Scientist: The target is an NleG family protein, a type III secretion effector from Escherichia. Our binder is a nanobody, modelled against a site made mostly of loops, with some helix and strand.

Target sequence: ENMELLSNYQLEELLDKIEVCAFNVEHAQLQVPESLRTCPVTLCEPEDGVFMRNSMNSNVCMLYDKMALIYLVKARAAHPLSRESIAVSMIVGRDNCAFDSDRGNFVLKN

Starting nanobody: EVQLVESGGGVVQPGRSLRLSCAASGFLLSDHIMHWVRQAPGKGLEWIGNIFAGGVTMYNPSLKSLVTISRDDSTNTLYLQMNSLRAEDTAIYYCAKAPRVSGDELVKPPVDYWGKGTLVTVSS

Predicted structure:
Amino acid sequence: ENMELLSNYQLEELLDKIEVCAFNVEHAQLQVPESLRTCPVTLCEPEDGVFMRNSMNSNVCMLYDKMALIYLVKARAAHPLSRESIAVSMIVGRDNCAFDSDRGNFVLKN
Amino acid sequence: EVQLVESGGGVVQPGRSLRLSCAASGFLLSDHIMHWVRQAPGKGLEWIGNIFAGGVTMYNPSLKSLVTISRDDSTNTLYLQMNSLRAEDTAIYYCAKAPRVSGDELVKPPVDYWGKGTLVTVSS
């Protein structure tokens, strides 16, 4: 089959995961420092946010603006922090990350 | 030592265009997300947009039609082109460098280095 067609299916899977995992940031009432409520891409607090792992094997997550992340994925841009390809496994649901006050970051729940 | 030096600011008439530069040293611009941010008098910081390591750009939707971000990797210089300037565009303009991370490194600030800024005044 056409390599471009397979790439489009992978892109659609990633976009679907972003939609499923997105949440309203204000309603989540995240009790964290302002810098952790700020998207590292837009430098703003998102209205709709998505947690993404910093790299393929990282347990540390950052909060991203949903629309910014969709844009990056459609542009086939590398991960903003690690420069890896953005993969579906990096997109994490709201309930799967928590702020770890000792580490000062969002981390995956065990 | 990482340094970011903005230039190209000054007084400009409404409706004109202006290009700002940000000379970077101590790192390669092409390895990082680079942002442009501005601060109007008495206001908070306003994100203008960025350019990613691969050259993809993203803009604040409210400014998208008025600005273009580019870079010249051979001179390690970031640019902000602004068109159809208005009095509300009067601000100090900053370039900013995002950090990179690998593995389980902890990332605290979304920007690790700021330039000193260059003032743009839009006045007739």

Numbering runs sequentially along each chain, not by an antibody scheme. What are the comparisons based on?

Colleague: Every judgment about binding comes from a predicted interface, so structures and outcomes alike are computed, not measured. Each variant is built on the current lead and compared with it.

Scientist: In CDR2, Met58 lies against the target's Val41, Ala68, Tyr71 and Leu72. What does Met58 to Phe do?

Colleague: It is computed to be unfavorable, so Met stays. Phe loses Leu72 while keeping the others. A rigid ring probably follows this hydrophobic surface less well than a flexible chain.

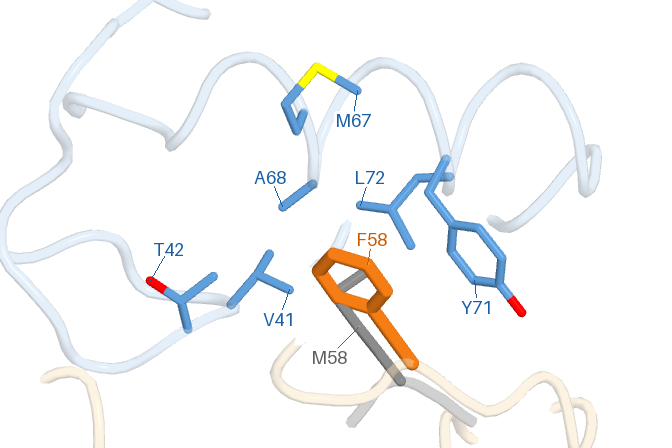
Met58 to Phe, with the old side chain gray, the new one orange, and target residues including Val41, Ala68, Tyr71 and Leu72 blue. These views use one predicted model apiece and draw its polar contacts as dashes; only those that persist from model to model count as bonds in the text.

Scientist: Its neighbor Thr57 makes a backbone hydrogen bond to target Tyr71. And Thr57 to Ser?

Colleague: The prediction hardly moves, and we keep Thr. Ser makes the same bond, plausibly because it needs only the backbone. The binder's Met58 loses contact with target Val41 and Leu72 at no evident cost, so losing Leu72 may not fully explain the Phe result.

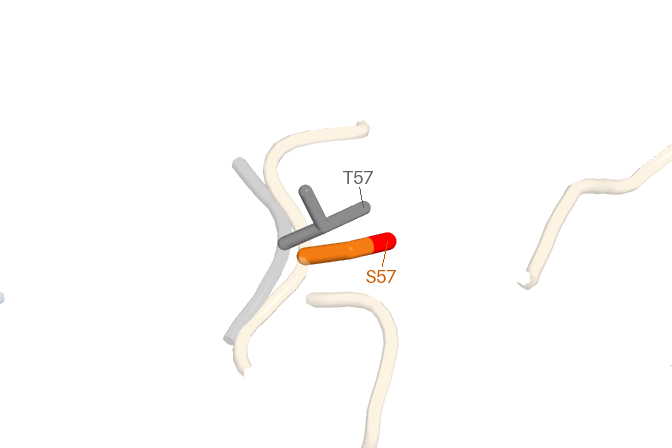
Thr57 to Ser, with no target residue near enough to be drawn.

Scientist: In CDR3, the backbone of Gly103 hydrogen-bonds to target Ser58. How does Gly103 to Leu fare?

Colleague: That substitution is computed to be strongly unfavorable and is dropped. Leu touches target Asn57 and Ser58, but the backbone bond goes. The binder's Asp104 also loses its hydrogen bonds to target Ser58 and Asn59, and its Leu106 leaves target Asn105. Glycine likely permits a loop shape that a bulky residue disturbs.

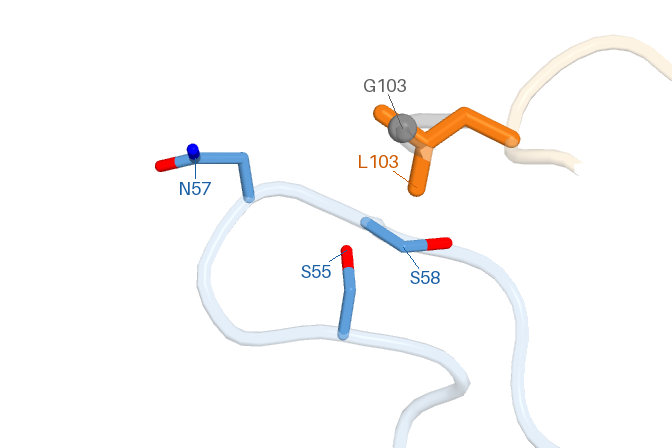
Gly103 to Leu beside target Ser55, Asn57 and Ser58.

Scientist: Binder Val101 touches target Asn54 and Leu81, and bonds backbone to backbone with the latter. What about Val101 to Ile?

Colleague: It comes out neutral, leaving Val in place. Ile gives up Asn54 but retains both interactions with Leu81, which suggests that either branched side chain supports the backbone pairing.

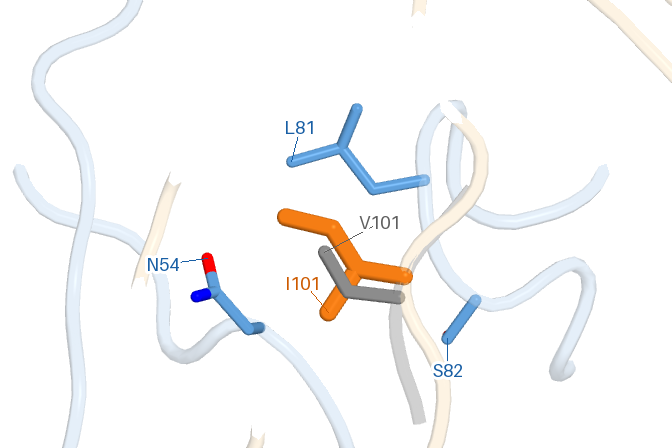
Val101 to Ile with target Asn54, Leu81 and Ser82.

Scientist: Further along CDR3, Val111 rests on target Leu43. Suppose we change Val111 to Trp?

Colleague: The computed effect is unfavorable by a wide margin, so Val remains. Trp finds no stable target contact. Binder Pro109 gains target Ser35, but the binder's Asp31 loses its salt bridge to Arg83, its Phe52 leaves Val41, and its Pro110 leaves Pro40. Such scattered losses suggest that the large ring shifts the whole nanobody.

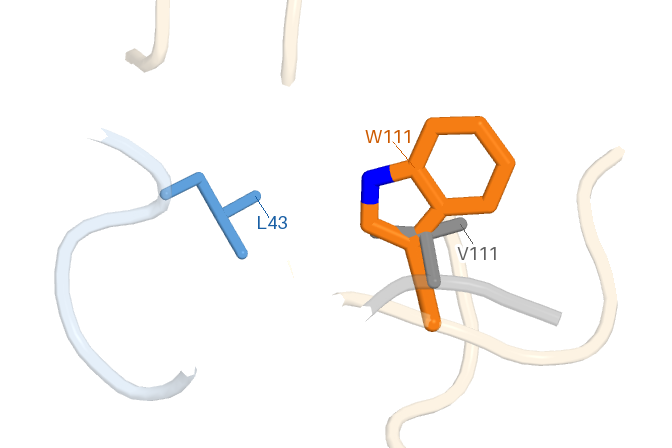
Val111 to Trp next to target Leu43.

Scientist: Back in CDR2, Val56 sits against target Tyr71 and Ala75. What happens with Val56 to Asp?

Colleague: It is computed to be highly unfavorable, and we stay with Val. Asp only grazes target Ala77. In CDR3, Val107 gains target Val60, but Val101 and Asp104 lose their hydrogen bonds to the target. A carboxylate is costly to strip of water, and it probably sits poorly on this largely nonpolar patch.

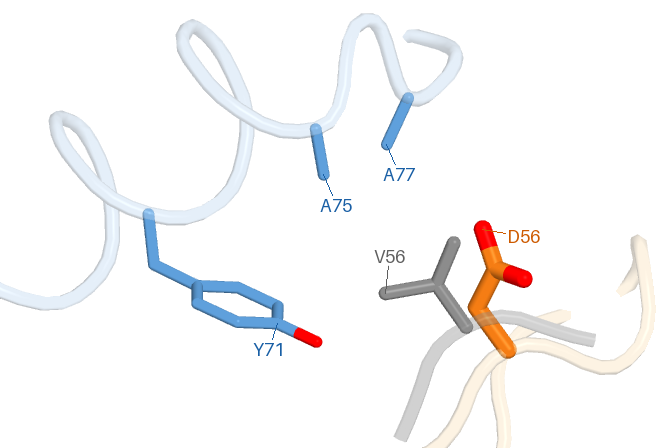
Val56 to Asp near target Tyr71, Ala75 and Ala77.

Scientist: Binder Val107 contacts target Met62. How does Val107 to Ala compare?

Colleague: The two are predicted to be about level, so the current lead stands. Ala still reaches Met62 and adds a backbone hydrogen bond to target Asn105. Valine's extra bulk seems dispensable.

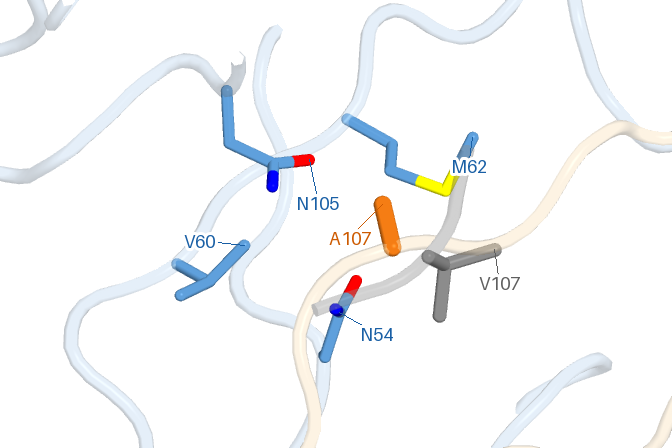
Val107 to Ala among target Asn54, Val60, Met62 and Asn105.

Scientist: Phe52 in CDR2 meets target Val41, Leu72 and Pro80. What comes of Phe52 to Leu?

Colleague: This variant is computed to be favorable and becomes the current lead. Leu keeps only Leu72, so the contacts don't explain the gain. Perhaps a smaller hydrophobic side chain lets the surrounding surfaces settle together more easily.

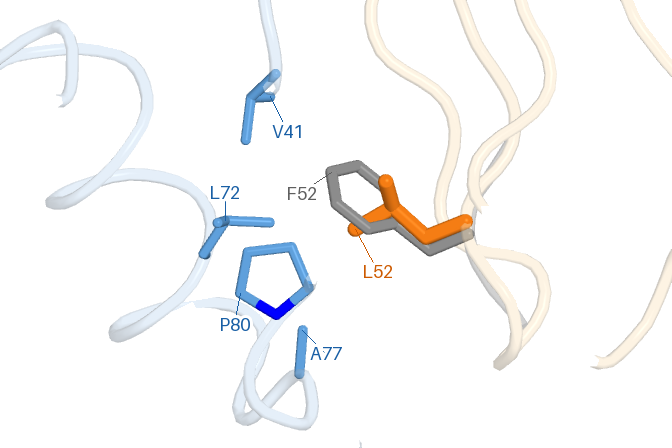
Phe52 to Leu with target Val41, Leu72, Ala77 and Pro80.

Scientist: In that lead, Leu106 of CDR3 touches target Val60, Arg103 and Asn105. What about Leu106 to Thr?

Colleague: There is no appreciable computed change, and Leu is retained. Thr keeps Arg103 and Asn105 but not Val60, while binder Asp104 gains a backbone hydrogen bond to Arg103. The loss and gain may offset each other.

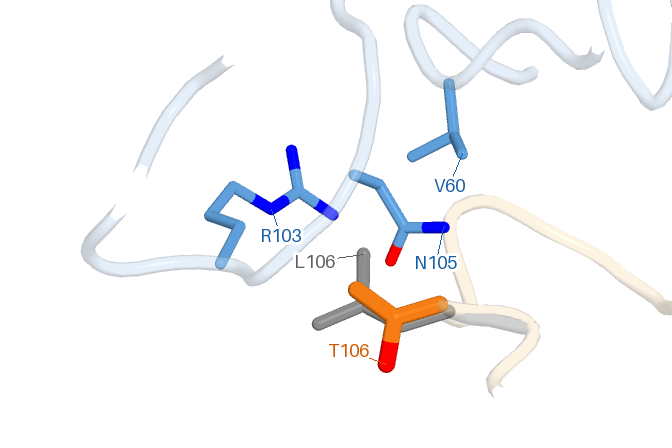
Leu106 to Thr beside target Val60, Arg103 and Asn105.

Scientist: And Leu106 to Val, starting from those same contacts?

Colleague: Neutral too, so it isn't adopted. Val merely brushes target Asn105, which implies that close packing here contributes little.

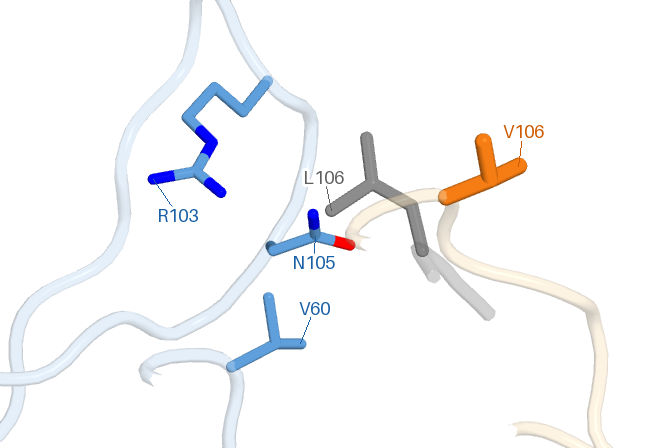
Leu106 to Val beside target Val60, Arg103 and Asn105.

Scientist: Binder Met58 still spans target Val41, Ala68, Tyr71 and Leu72. What does Met58 to Trp give?

Colleague: A result computed to be very unfavorable, so Met stays. Trp holds Ala68 and Tyr71 but loses Val41 and Leu72. Both aromatics do worse than Met, the larger more so, which points to shape and flexibility mattering beyond hydrophobicity.

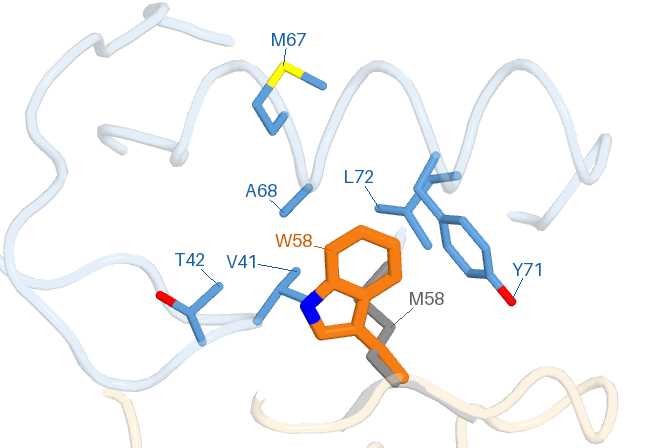
Met58 to Trp amid target residues including Val41, Ala68, Tyr71 and Leu72.

Scientist: In CDR1, Ile33 leans on target Pro80. How does Ile33 to Leu turn out?

Colleague: It is computed to be favorable, and joins Leu52 in the current lead. Leu33 makes only light contact with target Pro40, Val41 and Pro80, but nearby binder His35 gains a hydrogen bond to the Pro40 backbone. Moving the side chain's branch point may make room for that bond.

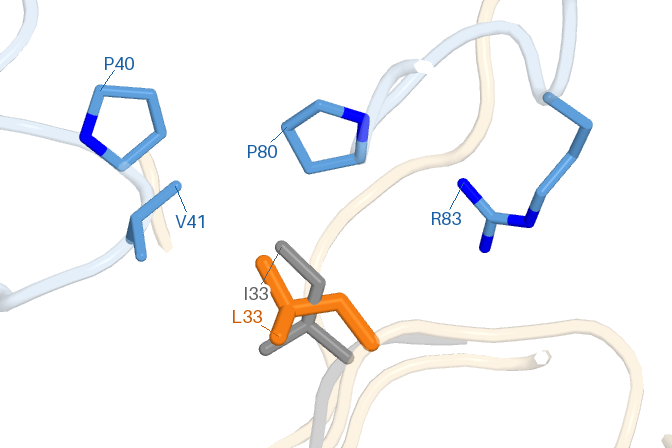
Ile33 to Leu near target Pro40, Val41, Pro80 and Arg83.

Scientist: Asp31, also in CDR1, now only skims target Arg83. What of Asp31 to Tyr?

Colleague: The prediction is essentially unchanged, and Asp is kept. Tyr lies against Arg83, as aromatic rings often do with arginine, but that apparently offers no advantage over an opposite charge nearby.

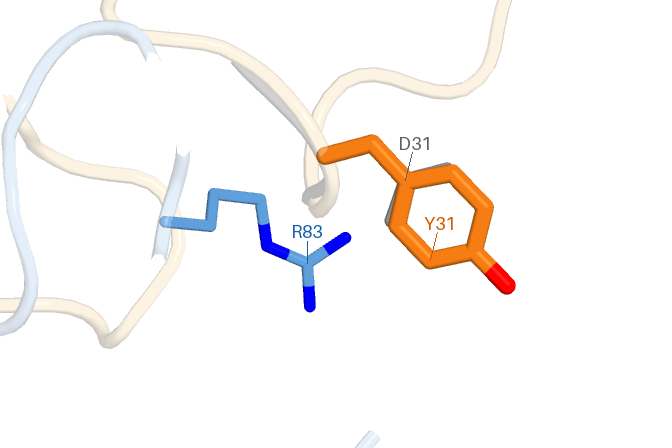
Asp31 to Tyr next to target Arg83.

Scientist: Arg100 in CDR3 touches that same Arg83, putting positive charges close together. What does Arg100 to Trp do?

Colleague: It is computed to be neutral, so Arg remains. Trp removes the charge pairing and contacts target Ser82 and Arg83, while binder Val101 loses Ser82. Either the repulsion is mild, or the changes may cancel.

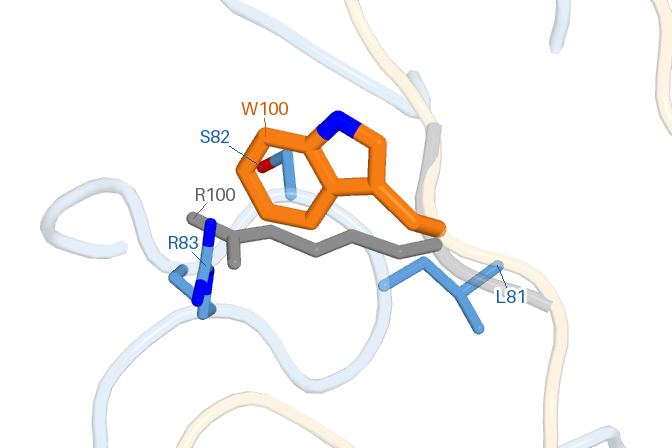
Arg100 to Trp with target Leu81, Ser82 and Arg83.

Scientist: Binder Leu106 now rests against target Arg103 and Asn105. How about Leu106 to Asp?

Colleague: It ranks alongside the current lead without replacing it. Asp contacts Arg103 and forms a salt bridge with it. Binder Asp104 gains contact with target Ser58 and a backbone hydrogen bond to Arg103, while binder Val107 loses target Met62. Water may compete for these polar groups, leaving little net benefit.

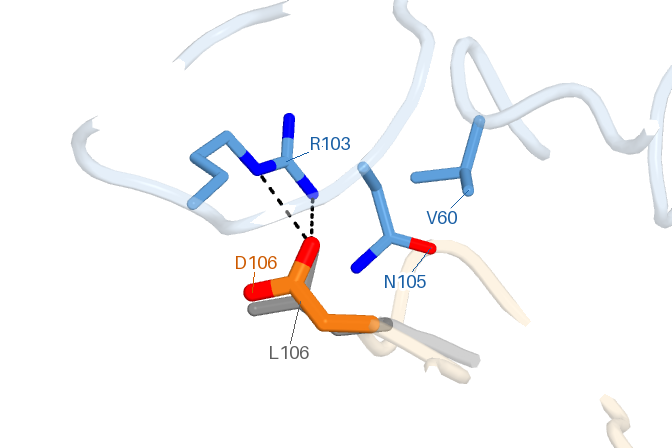
Leu106 to Asp beside target Val60, Arg103 and Asn105.

Scientist: Pro109 in CDR3 has no consistent contact with the target. What follows from Pro109 to Asn?

Colleague: The substitution is computed to be favorable and is carried forward. Asn touches target Ser35, and binder Lys108 gains a backbone hydrogen bond to that serine. The bond from binder Gly103 to target Ser58, absent in the preceding lead, also returns. Releasing proline's backbone constraint probably helps the loop fit.

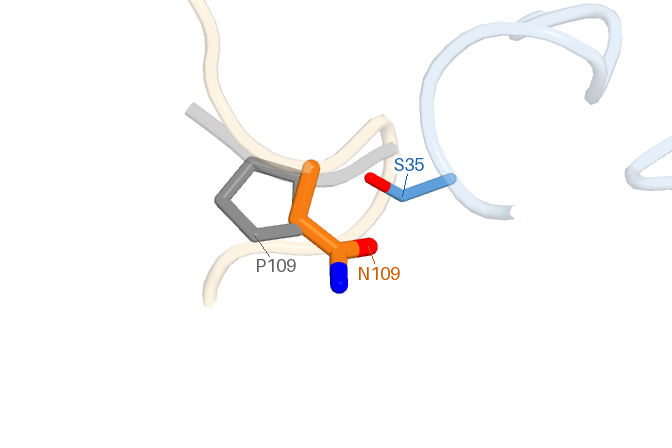
Pro109 to Asn next to target Ser35.

Scientist: Besides that bond to Ser35, binder Lys108 touches target Gly104. And Lys108 to Val?

Colleague: It makes little computed difference, so Lys stays. Val loses Gly104 but preserves the bond to Ser35, suggesting that the backbone matters more here than the side chain.

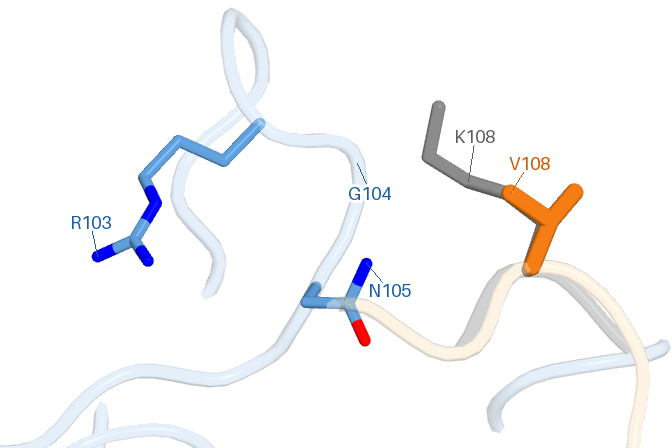
Lys108 to Val near target Arg103, Gly104 and Asn105.

Scientist: Which variant ranks highest overall?

Colleague: The one combining Ile33 to Leu, Phe52 to Leu and Pro109 to Asn. It is computed to be far more favorable than the start, and its interface is predicted with confidence.

Its sequence is: EVQLVESGGGVVQPGRSLRLSCAASGFLLSDHLMHWVRQAPGKGLEWIGNILAGGVTMYNPSLKSLVTISRDDSTNTLYLQMNSLRAEDTAIYYCAKAPRVSGDELVKNPVDYWGKGTLVTVSS

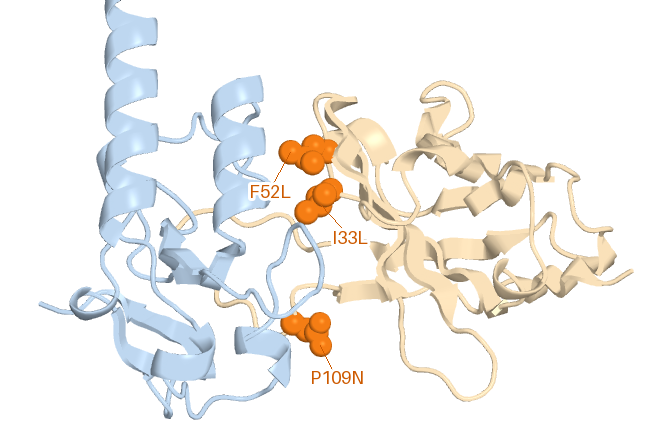
The whole final complex, with the target pale blue, the binder pale orange, and the side chains of binder Leu33, Leu52 and Asn109 as orange spheres.

Scientist: So what does this target want from a binder?

Colleague: The predictions favor well-fitted, moderately sized hydrophobic side chains on its nonpolar surface. On the binder, that means flexible Met58 across target Val41, Ala68, Tyr71 and Leu72, along with Leu33, Leu52, Val56, and Val111 on target Leu43. The binder's His35, Trp47, Asn50 and Pro110 also engage the target loop from Pro40 to Leu43, though no variant tests them.

They also favor a CDR3 that can place its hydrogen bonds: Val or Ile at 101 pairing with target Leu81, Gly103 and Asp104 meeting target Ser58 and Asn59, and Asn rather than Pro at 109 beside target Ser35. Binder positions 31, 57, 100, 106, 107 and 108 tolerate the substitutions tried, and even a new salt bridge at 106 brings no predicted gain. What the predictions disfavor is an aromatic ring at 58, Trp at 111, Leu in place of Gly103, and a negative charge at 56.